The target is the HTH arsR-type domain of the transcriptional regulator Rv0324 from Mycobacterium tuberculosis.

Target sequence, whose residues are written without a prefix: RKAALLDQVARVGKALANGRRLQILDLLAQGERAVEAIATATGMNLTTASANLQALKSGGLVEARREGTRQYYRIAGEDVARLFALVQVVADEHL

Starting antibody Fv, with heavy (H:) and light (L:) chains each numbered sequentially: VH: QVQLVQSGAEVKKPGSSVKVSCKASGGSFDLYAIHWVRQAPGQGLEWIGRIVPLLGSTNYNQKFKGRATITADKSTSTAYMELSSLRSEDTAVYYCARPDILGPYGLDYWGQGTLVTVSS VL: QIQLTQSPSSLSASVGDRVTITCSASSSISDVYWYQQKPGKAPKAWIYYASNLLSGVPSRFSGSGSGTDYTLTISSLQPEDFATYYCQQDYGYYWTFGGGTKVEIK

A model of the two together, with the target as the first chain:
Amino acid sequence: RKAALLDQVARVGKALANGRRLQILDLLAQGERAVEAIATATGMNLTTASANLQALKSGGLVEARREGTRQYYRIAGEDVARLFALVQVVADEHL
Amino acid sequence: QVQLVQSGAEVKKPGSSVKVSCKASGGSFDLYAIHWVRQAPGQGLEWIGRIVPLLGSTNYNQKFKGRATITADKSTSTAYMELSSLRSEDTAVYYCARPDILGPYGLDYWGQGTLVTVSS
Amino acid sequence: QIQLTQSPSSLSASVGDRVTITCSASSSISDVYWYQQKPGKAPKAWIYYASNLLSGVPSRFSGSGSGTDYTLTISSLQPEDFATYYCQQDYGYYWTFGGGTKVEIK
């Protein structure tokens, strides 16, 4: 059904609709990072970084994995990396 | 499967510039960061900077501020590193190297290195 | 930027010795990567996330640490371990390498 697919597309869009979350995606385009590294690099406290990472994960844009005692995040796939790049092209060319 | 092939050795005079190329094959070029790392004779590894070709974004070691320029040509799957205002201490082997955007392994693919010799 | 200080800069040891190399960061980081480099060759990725061995790395190698202090240990040194080892950090946008530790056989 088109309506159900469009709701899923909207969830992806909603996850992208935040400058802090876009900053996280920009960092993760360079490779996966631990939550602490993401917080430091983006200038967020740990709680804010974790909340934004959960929002990105809920939108299907990042994946988490545990390694030892640390939680790591990465871009969920190559299609997500291409989507993020295209959004930047659109913004650059039309805004 | 992933291969990084660099341009050949160069001899340069002080004050000139050098542009080293790094052609990637065996995988997606534009999704993966290309890093440049140099090693002077008998010395350690020194990170110069990186580019993510898909995003066009770059980051540089502050030591090379204003002297290093990293670019990529997606149509030829080739990254370039240009270093200007060369000095004798810039004599080094210059490597391109690549992490996997989806993997945790660090720089797991390296070019063969390009010797740049700066002498008067 | 975060500086990585490796210790020692070089060491000599006998086959079978336990060898420990340290890497200290100027501020707290999440983890380090280790590379092995033999003369005339490009470096090889060796250990990722402080403690995980790359495929093909012998089990006599181990890594540990957190925060500012990290170690690479070779439990029983072999002739093929004769190389220089570098730590590296990617905490944030800017990468740094340690100065290297050259391991020589006595």

All structures and changes in binding described here are computed predictions, and none has been checked by measurement.

## Variant 1: L:Y49G

The starting design, our first reference, cannot be placed reliably on the target, so the contacts of L:Y49 in CDR-L2 are unknown. Does L:Y49G bring about stronger binding?

No, predicted binding weakens. The variant's placement is also uncertain. Glycine removes an aromatic side chain and loosens the backbone, and either could matter.

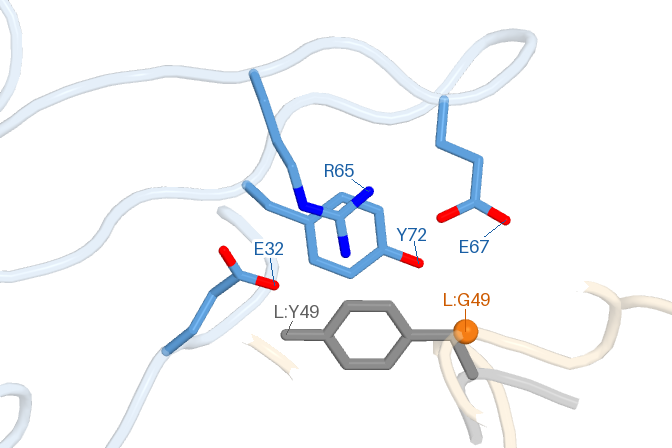
L:Y49G with target E32, R65, E67 and Y72, showing the old side chain in gray, the new in orange and target residues in blue. In every panel, a dashed line is a polar contact in that particular model; the text goes by what most predictions agree on, which may be fewer bonds.

## Variant 2: L:Y49K/L:Y93V/L:W95Q

Three aromatics with unknown contacts change, one in CDR-L2 and two in CDR-L3. Does L:Y49K/L:Y93V/L:W95Q cost us anything?

Yes, the model loses binding strength. No dependable structure emerges, and the loss cannot be assigned to any one mutation.

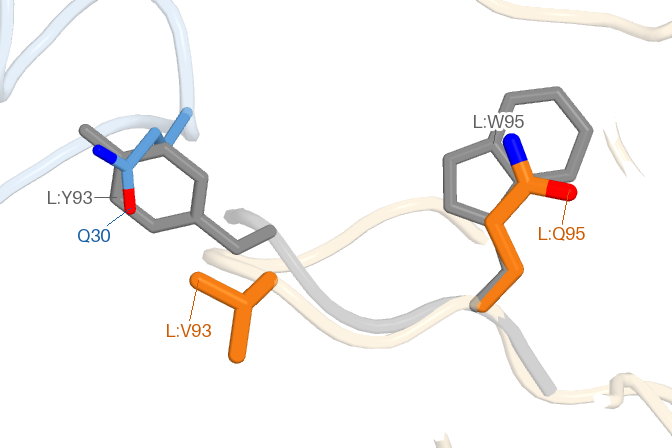
L:Y93V/L:W95Q with target Q30, the old binder overlaid on the new pose.

## Variant 3: H:D30E

H:D30 in CDR-H1 has no established partner. How does H:D30E alter the interaction?

It leaves the predicted interaction essentially unaltered, and the starting design remains the reference. Contacts are still uncertain, but keeping the charge while adding one methylene is a mild change.

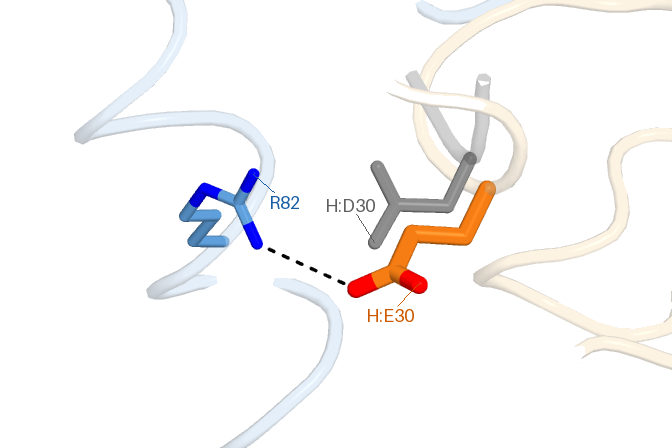
H:D30E with target R82.

## Variant 4: H:L54I

What H:L54 in CDR-H2 touches is likewise unresolved. Does H:L54I leave binding intact?

Probably not: the prediction leans toward impaired binding. Isoleucine branches closer to the backbone and may fit differently, but there is no trustworthy pose to show this.

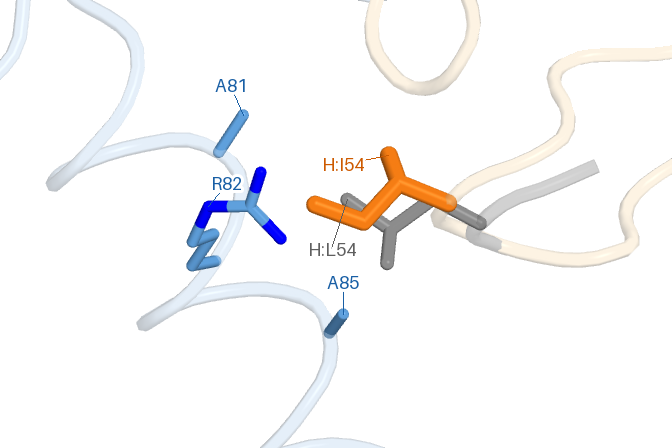
H:L54I with target A81, R82 and A85.

## Variant 5: L:Y93K

L:Y93 in CDR-L3, its partners unknown, now changes alone. Does L:Y93K bind more strongly than the reference?

No, binding is predicted to weaken. The complex remains unresolved, though the result suggests that an aromatic ring serves better here than a flexible, positively charged chain.

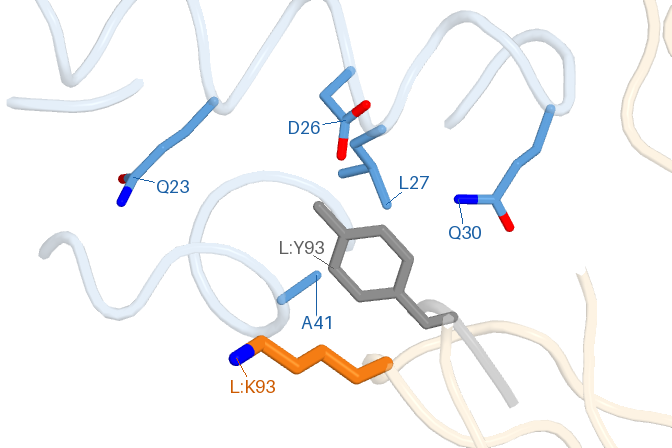
L:Y93K with target Q23, D26, L27, Q30 and A41.

## Variant 6: H:L54I/H:G103K

Neither H:L54 nor H:G103, in CDR-H3, has known contacts. Is there a cost to H:L54I/H:G103K?

No, it gains predicted binding and becomes the reference. The complex can now be modelled, with H:I54 resting against R82 and A85 on a target helix. Since H:L54I alone is probably unfavorable, the gain seems to need the lysine, by itself or in combination. H:K103 makes no lasting target contact, so the contacts do not explain its role.

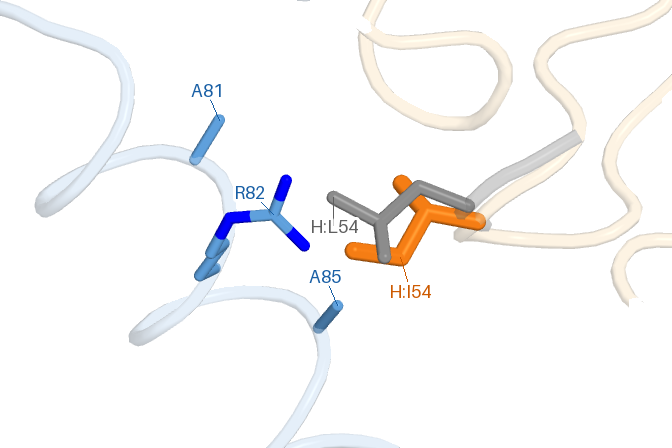
H:L54I with target A81, R82 and A85.

## Variant 7: H:L55S/L:S30Q

H:L55 in CDR-H2 lies against F84 and A85, while L:S30 in CDR-L1 has a backbone hydrogen bond with R70. What does H:L55S/L:S30Q do to the interaction?

The computed interaction stays about the same, and neither mutation is kept. H:S55 only grazes Q88, whereas L:Q30 retains the hydrogen bond and adds packing against A34, A37 and R70. Light-chain gains, including a salt bridge from L:D31 to R70, may offset the lost hydrophobic contact.

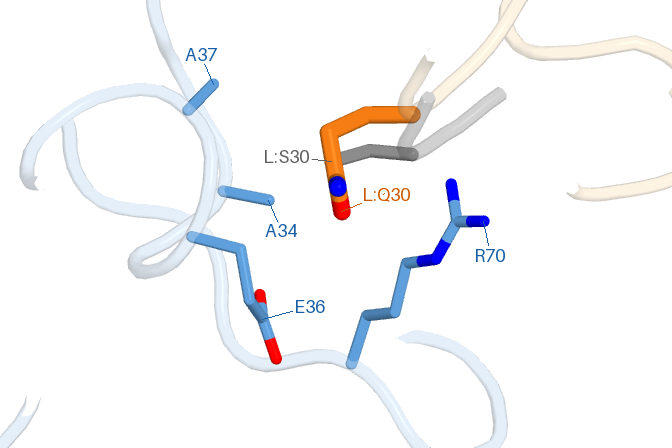
L:S30Q with target A34, E36, A37 and R70.

## Variant 8: H:V52I/L:Y49V/L:N52R

H:V52 in CDR-H2 brushes A29 and Q30. In CDR-L2, L:Y49 hydrogen-bonds to E32 and lies against E32, R65 and Y72, while L:N52 hydrogen-bonds to E67. Does binding survive H:V52I/L:Y49V/L:N52R?

Yes, predicted binding is essentially untouched, and the reference stands. H:I52 sits more firmly against A29 and Q30, L:V49 contacts E67 and Y72, and L:R52 forms a salt bridge with E67. These contacts may compensate for losing the tyrosine.

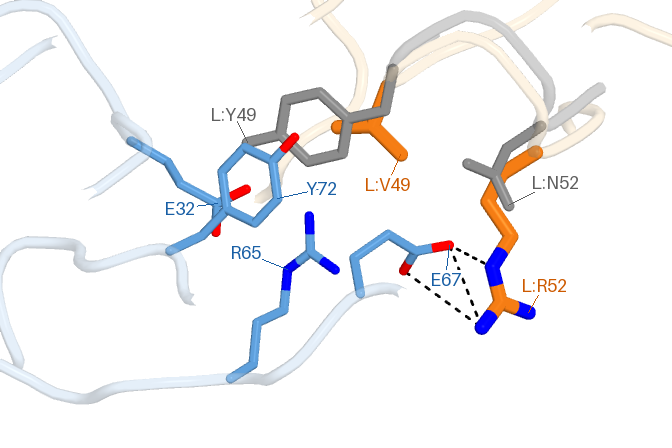
L:Y49V/L:N52R with target E32, R65, E67 and Y72.

## Variant 9: H:D30Y/H:L31Y/L:Y91R

In CDR-H1, H:D30 forms a salt bridge with R82, and H:L31 touches E78 and R82. L:Y91 in CDR-L3 covers E36, A37 and T40, hydrogen-bonding to T40 and the E36 backbone. Does H:D30Y/H:L31Y/L:Y91R strengthen binding?

No; modelled binding matches the reference, which is retained. H:Y30 finds no stable partner, but H:Y31 packs against A81 and R82 and hydrogen-bonds to R82, perhaps replacing the salt bridge. L:R91 preserves the A37 and T40 contacts, including the bond to T40.

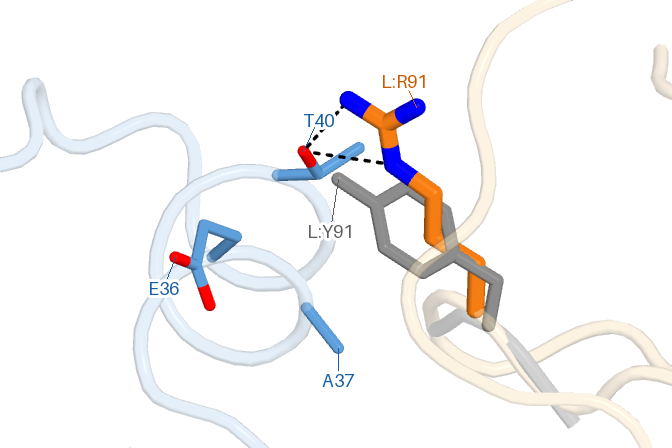
L:Y91R with target E36, A37 and T40.

## Variant 10: H:L31V/H:P99R/L:A50T

H:L31 touches E78 and R82, while H:P99 in CDR-H3 and L:A50 in CDR-L2 have no consistent target contact. Does H:L31V/H:P99R/L:A50T sacrifice any binding?

No, it brings a large predicted gain and becomes the reference. H:R99 reaches a target loop, lying against G31 and hydrogen-bonding to the E32 backbone, despite the nearby positive charge of R33. H:V31 keeps the E78 contact, and L:T50 does not engage the target. The arginine's reach is a plausible cause, but the three mutations are not tested separately.

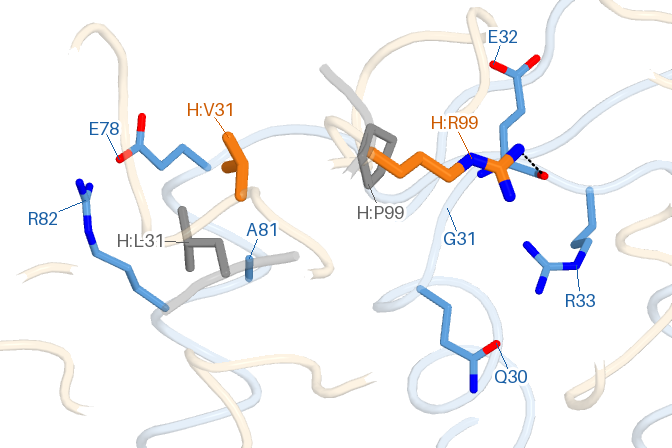
H:L31V/H:P99R with target Q30, G31, E32, R33, E78, A81 and R82.

## Variant 11: H:I54V/H:R99K

H:I54 now rests on A81, R82 and A85, and H:R99 holds G31 and the E32 backbone. How does H:I54V/H:R99K affect the interaction?

The predicted interaction hardly changes, so the reference stays. H:V54 only skims its three partners, and H:K99 lightly touches Q30 and G31 without the hydrogen bond. That bond appears dispensable, though new packing elsewhere, such as H:L102 against E78, may cover for it.

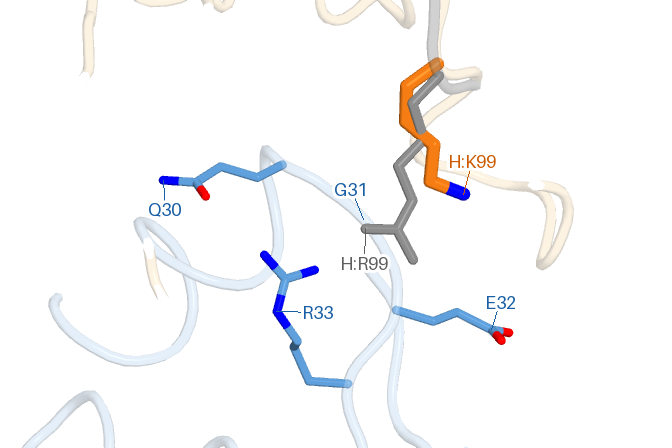
H:R99K with target Q30, G31, E32 and R33.

## Variant 12: H:R50H

H:R50 in CDR-H2 touches and hydrogen-bonds to Q30, but sits near the similarly charged R33. Does H:R50H preserve binding?

Yes, computed binding is much the same, and the mutation is not carried forward. Histidine still touches Q30, although both this position and H:N59 lose their hydrogen bonds to it. Less repulsion from R33 may balance that loss.

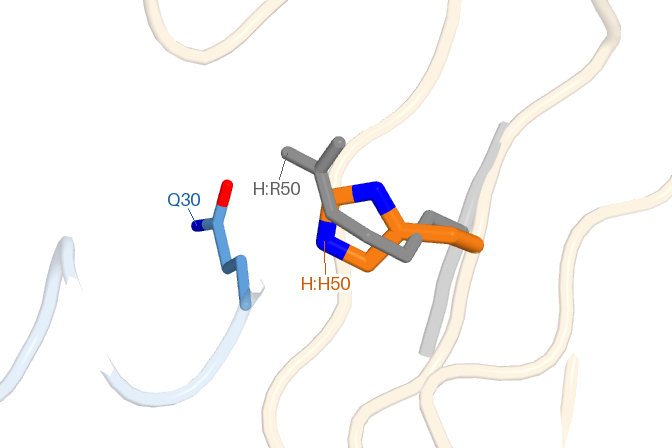
H:R50H with target Q30.

## Variant 13: H:A33S

H:A33 in CDR-H1 only just reaches Q30. Does H:A33S produce tighter binding?

No; predicted binding matches the reference, and alanine stays. Serine makes fuller contact with Q30, but its small polar side chain apparently adds too little to matter.

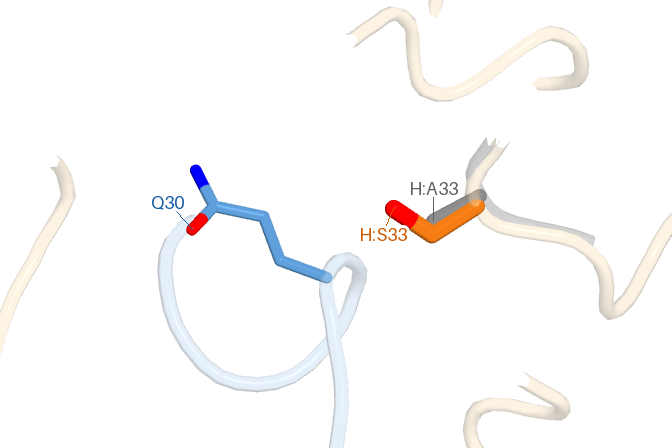
H:A33S with target Q30.

## Variant 14: H:I54V

H:I54 lies across A81, R82 and A85. Does H:I54V alone cost us anything?

There is no predicted cost; binding holds, and the reference is unchanged. Valine keeps A81 and R82 but loses A85, while L:D90 gains a salt bridge with R33. A smaller branched hydrophobic residue seems sufficient against this helix.

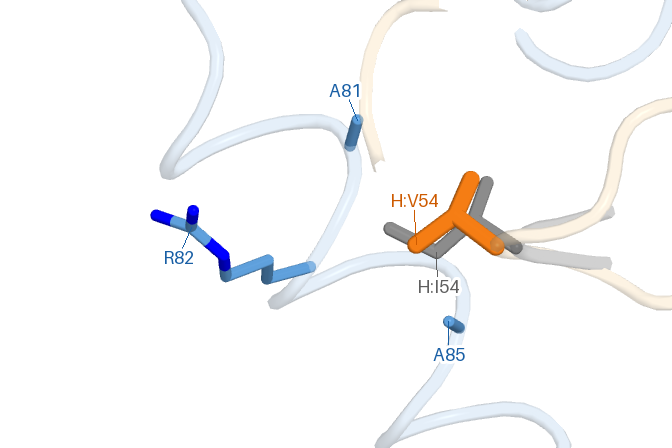
H:I54V with target A81, R82 and A85.

## Variant 15: H:A33V

H:A33 still makes only glancing contact with Q30. How does H:A33V change the interaction?

The predicted interaction is slightly enhanced, making this the reference. H:V33 packs against Q30, and H:I101 gains contact with I75. Serine also reaches Q30 without benefit, so valine's greater nonpolar bulk, or small adjustments around it, may make the difference.

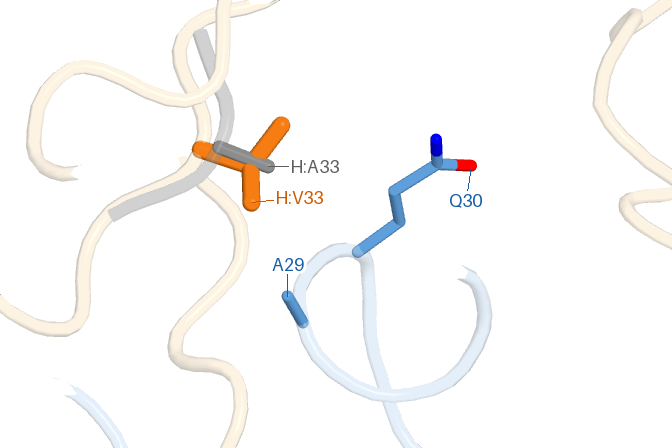
H:A33V with target A29 and Q30.

## Variant 16: H:R99K/H:K103S

H:R99 contacts G31 and bonds to the E32 backbone near R33, while H:K103 now grazes E32. Does H:R99K/H:K103S leave binding intact?

Yes, modelled binding is virtually unchanged, and neither mutation is adopted. H:K99 brushes Q30 and G31, and H:S103 has no persistent contact. Lysine again seems an adequate substitute at H:99, and H:103 does not appear to require a positive charge.

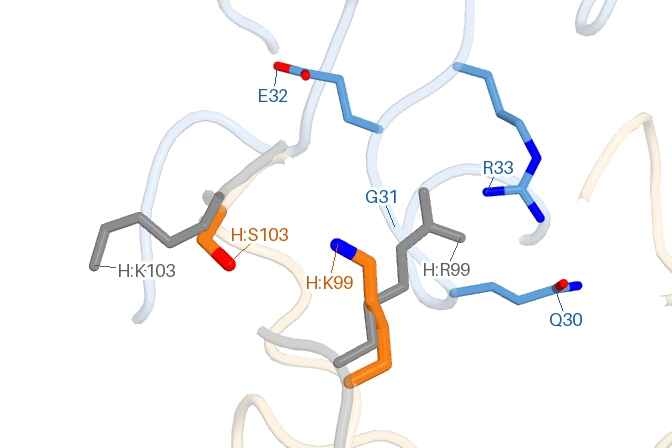
H:R99K/H:K103S with target Q30, G31, E32 and R33.

## Variant 17: L:W95V

L:W95 in CDR-L3 makes no sustained contact with the target. Does L:W95V bring about stronger binding than the reference?

Yes, stronger binding is predicted, and the mutation is kept. Valine does not engage the target either. Nearby, L:Y93 gains a hydrogen bond to the L27 backbone, while H:R99 loses its bond to E32 and H:I101 its contact with Q30. The effect is presumably indirect: removing a bulky ring may let the loop settle differently.

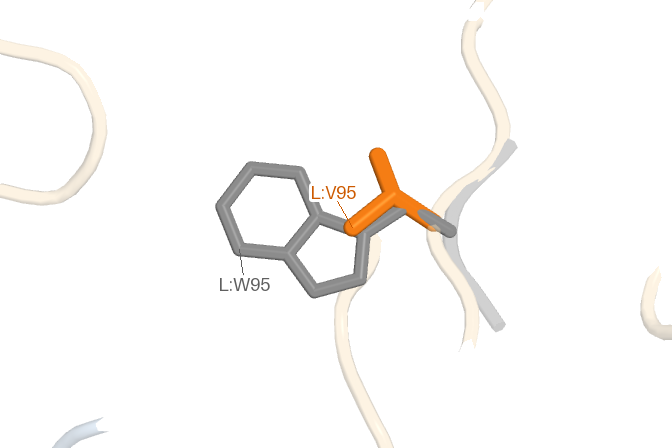
L:W95V, with no target residue close enough to draw.

## What does this target want from a binder?

Variant 17 is the best design overall and is predicted to bind far better than the start. It carries H:L31V/H:A33V/H:L54I/H:P99R/H:G103K and L:A50T/L:W95V.

Its sequence: VH: QVQLVQSGAEVKKPGSSVKVSCKASGGSFDVYVIHWVRQAPGQGLEWIGRIVPILGSTNYNQKFKGRATITADKSTSTAYMELSSLRSEDTAVYYCARRDILKPYGLDYWGQGTLVTVSS VL: QIQLTQSPSSLSASVGDRVTITCSASSSISDVYWYQQKPGKAPKAWIYYTSNLLSGVPSRFSGSGSGTDYTLTISSLQPEDFATYYCQQDYGYYVTFGGGTKVEIK

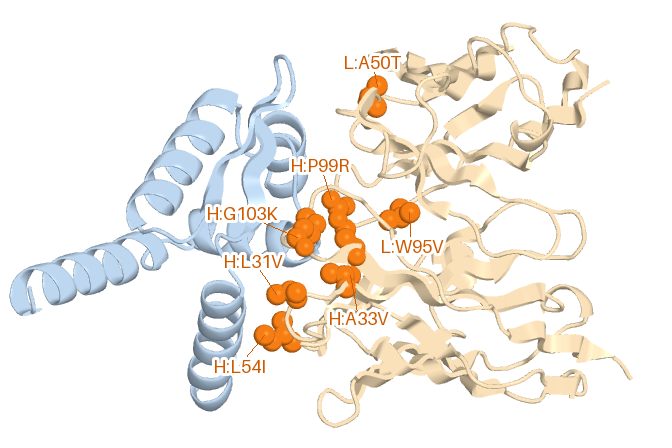
The whole final complex, with the target pale blue, the binder pale orange and side chains that differ from the start as orange spheres.

On the heavy chain, the predictions favor hydrophobic packing with polar contacts alongside. H:I54 and H:L55 cover the helix from A81 to A85, H:I101 and H:L102 meet I75, H:V31 touches E78, and acidic H:D30 pairs with R82. Around Q30 and G31, they favor valine slightly over alanine at H:33, and accept arginine or histidine at H:50 and a long basic side chain at H:99.

On the light chain, they favor tyrosines that both pack and hydrogen-bond: L:Y49 at E32, with E67 and Y72 alongside, and L:Y93 at D26, L27 and Q30. L:Y91 plays a similar part at E36 and T40, though arginine is tolerated there in combination, and acidic L:D90 complements R33. Away from direct contact, valine is preferred to tryptophan at L:95.

The predictions argue against glycine at L:49, lysine at L:93, and the combination L:Y49K/L:Y93V/L:W95Q, all tested in the starting design. They also caution against judging a mutation by one new bond, since several variants exchange contacts without changing predicted binding.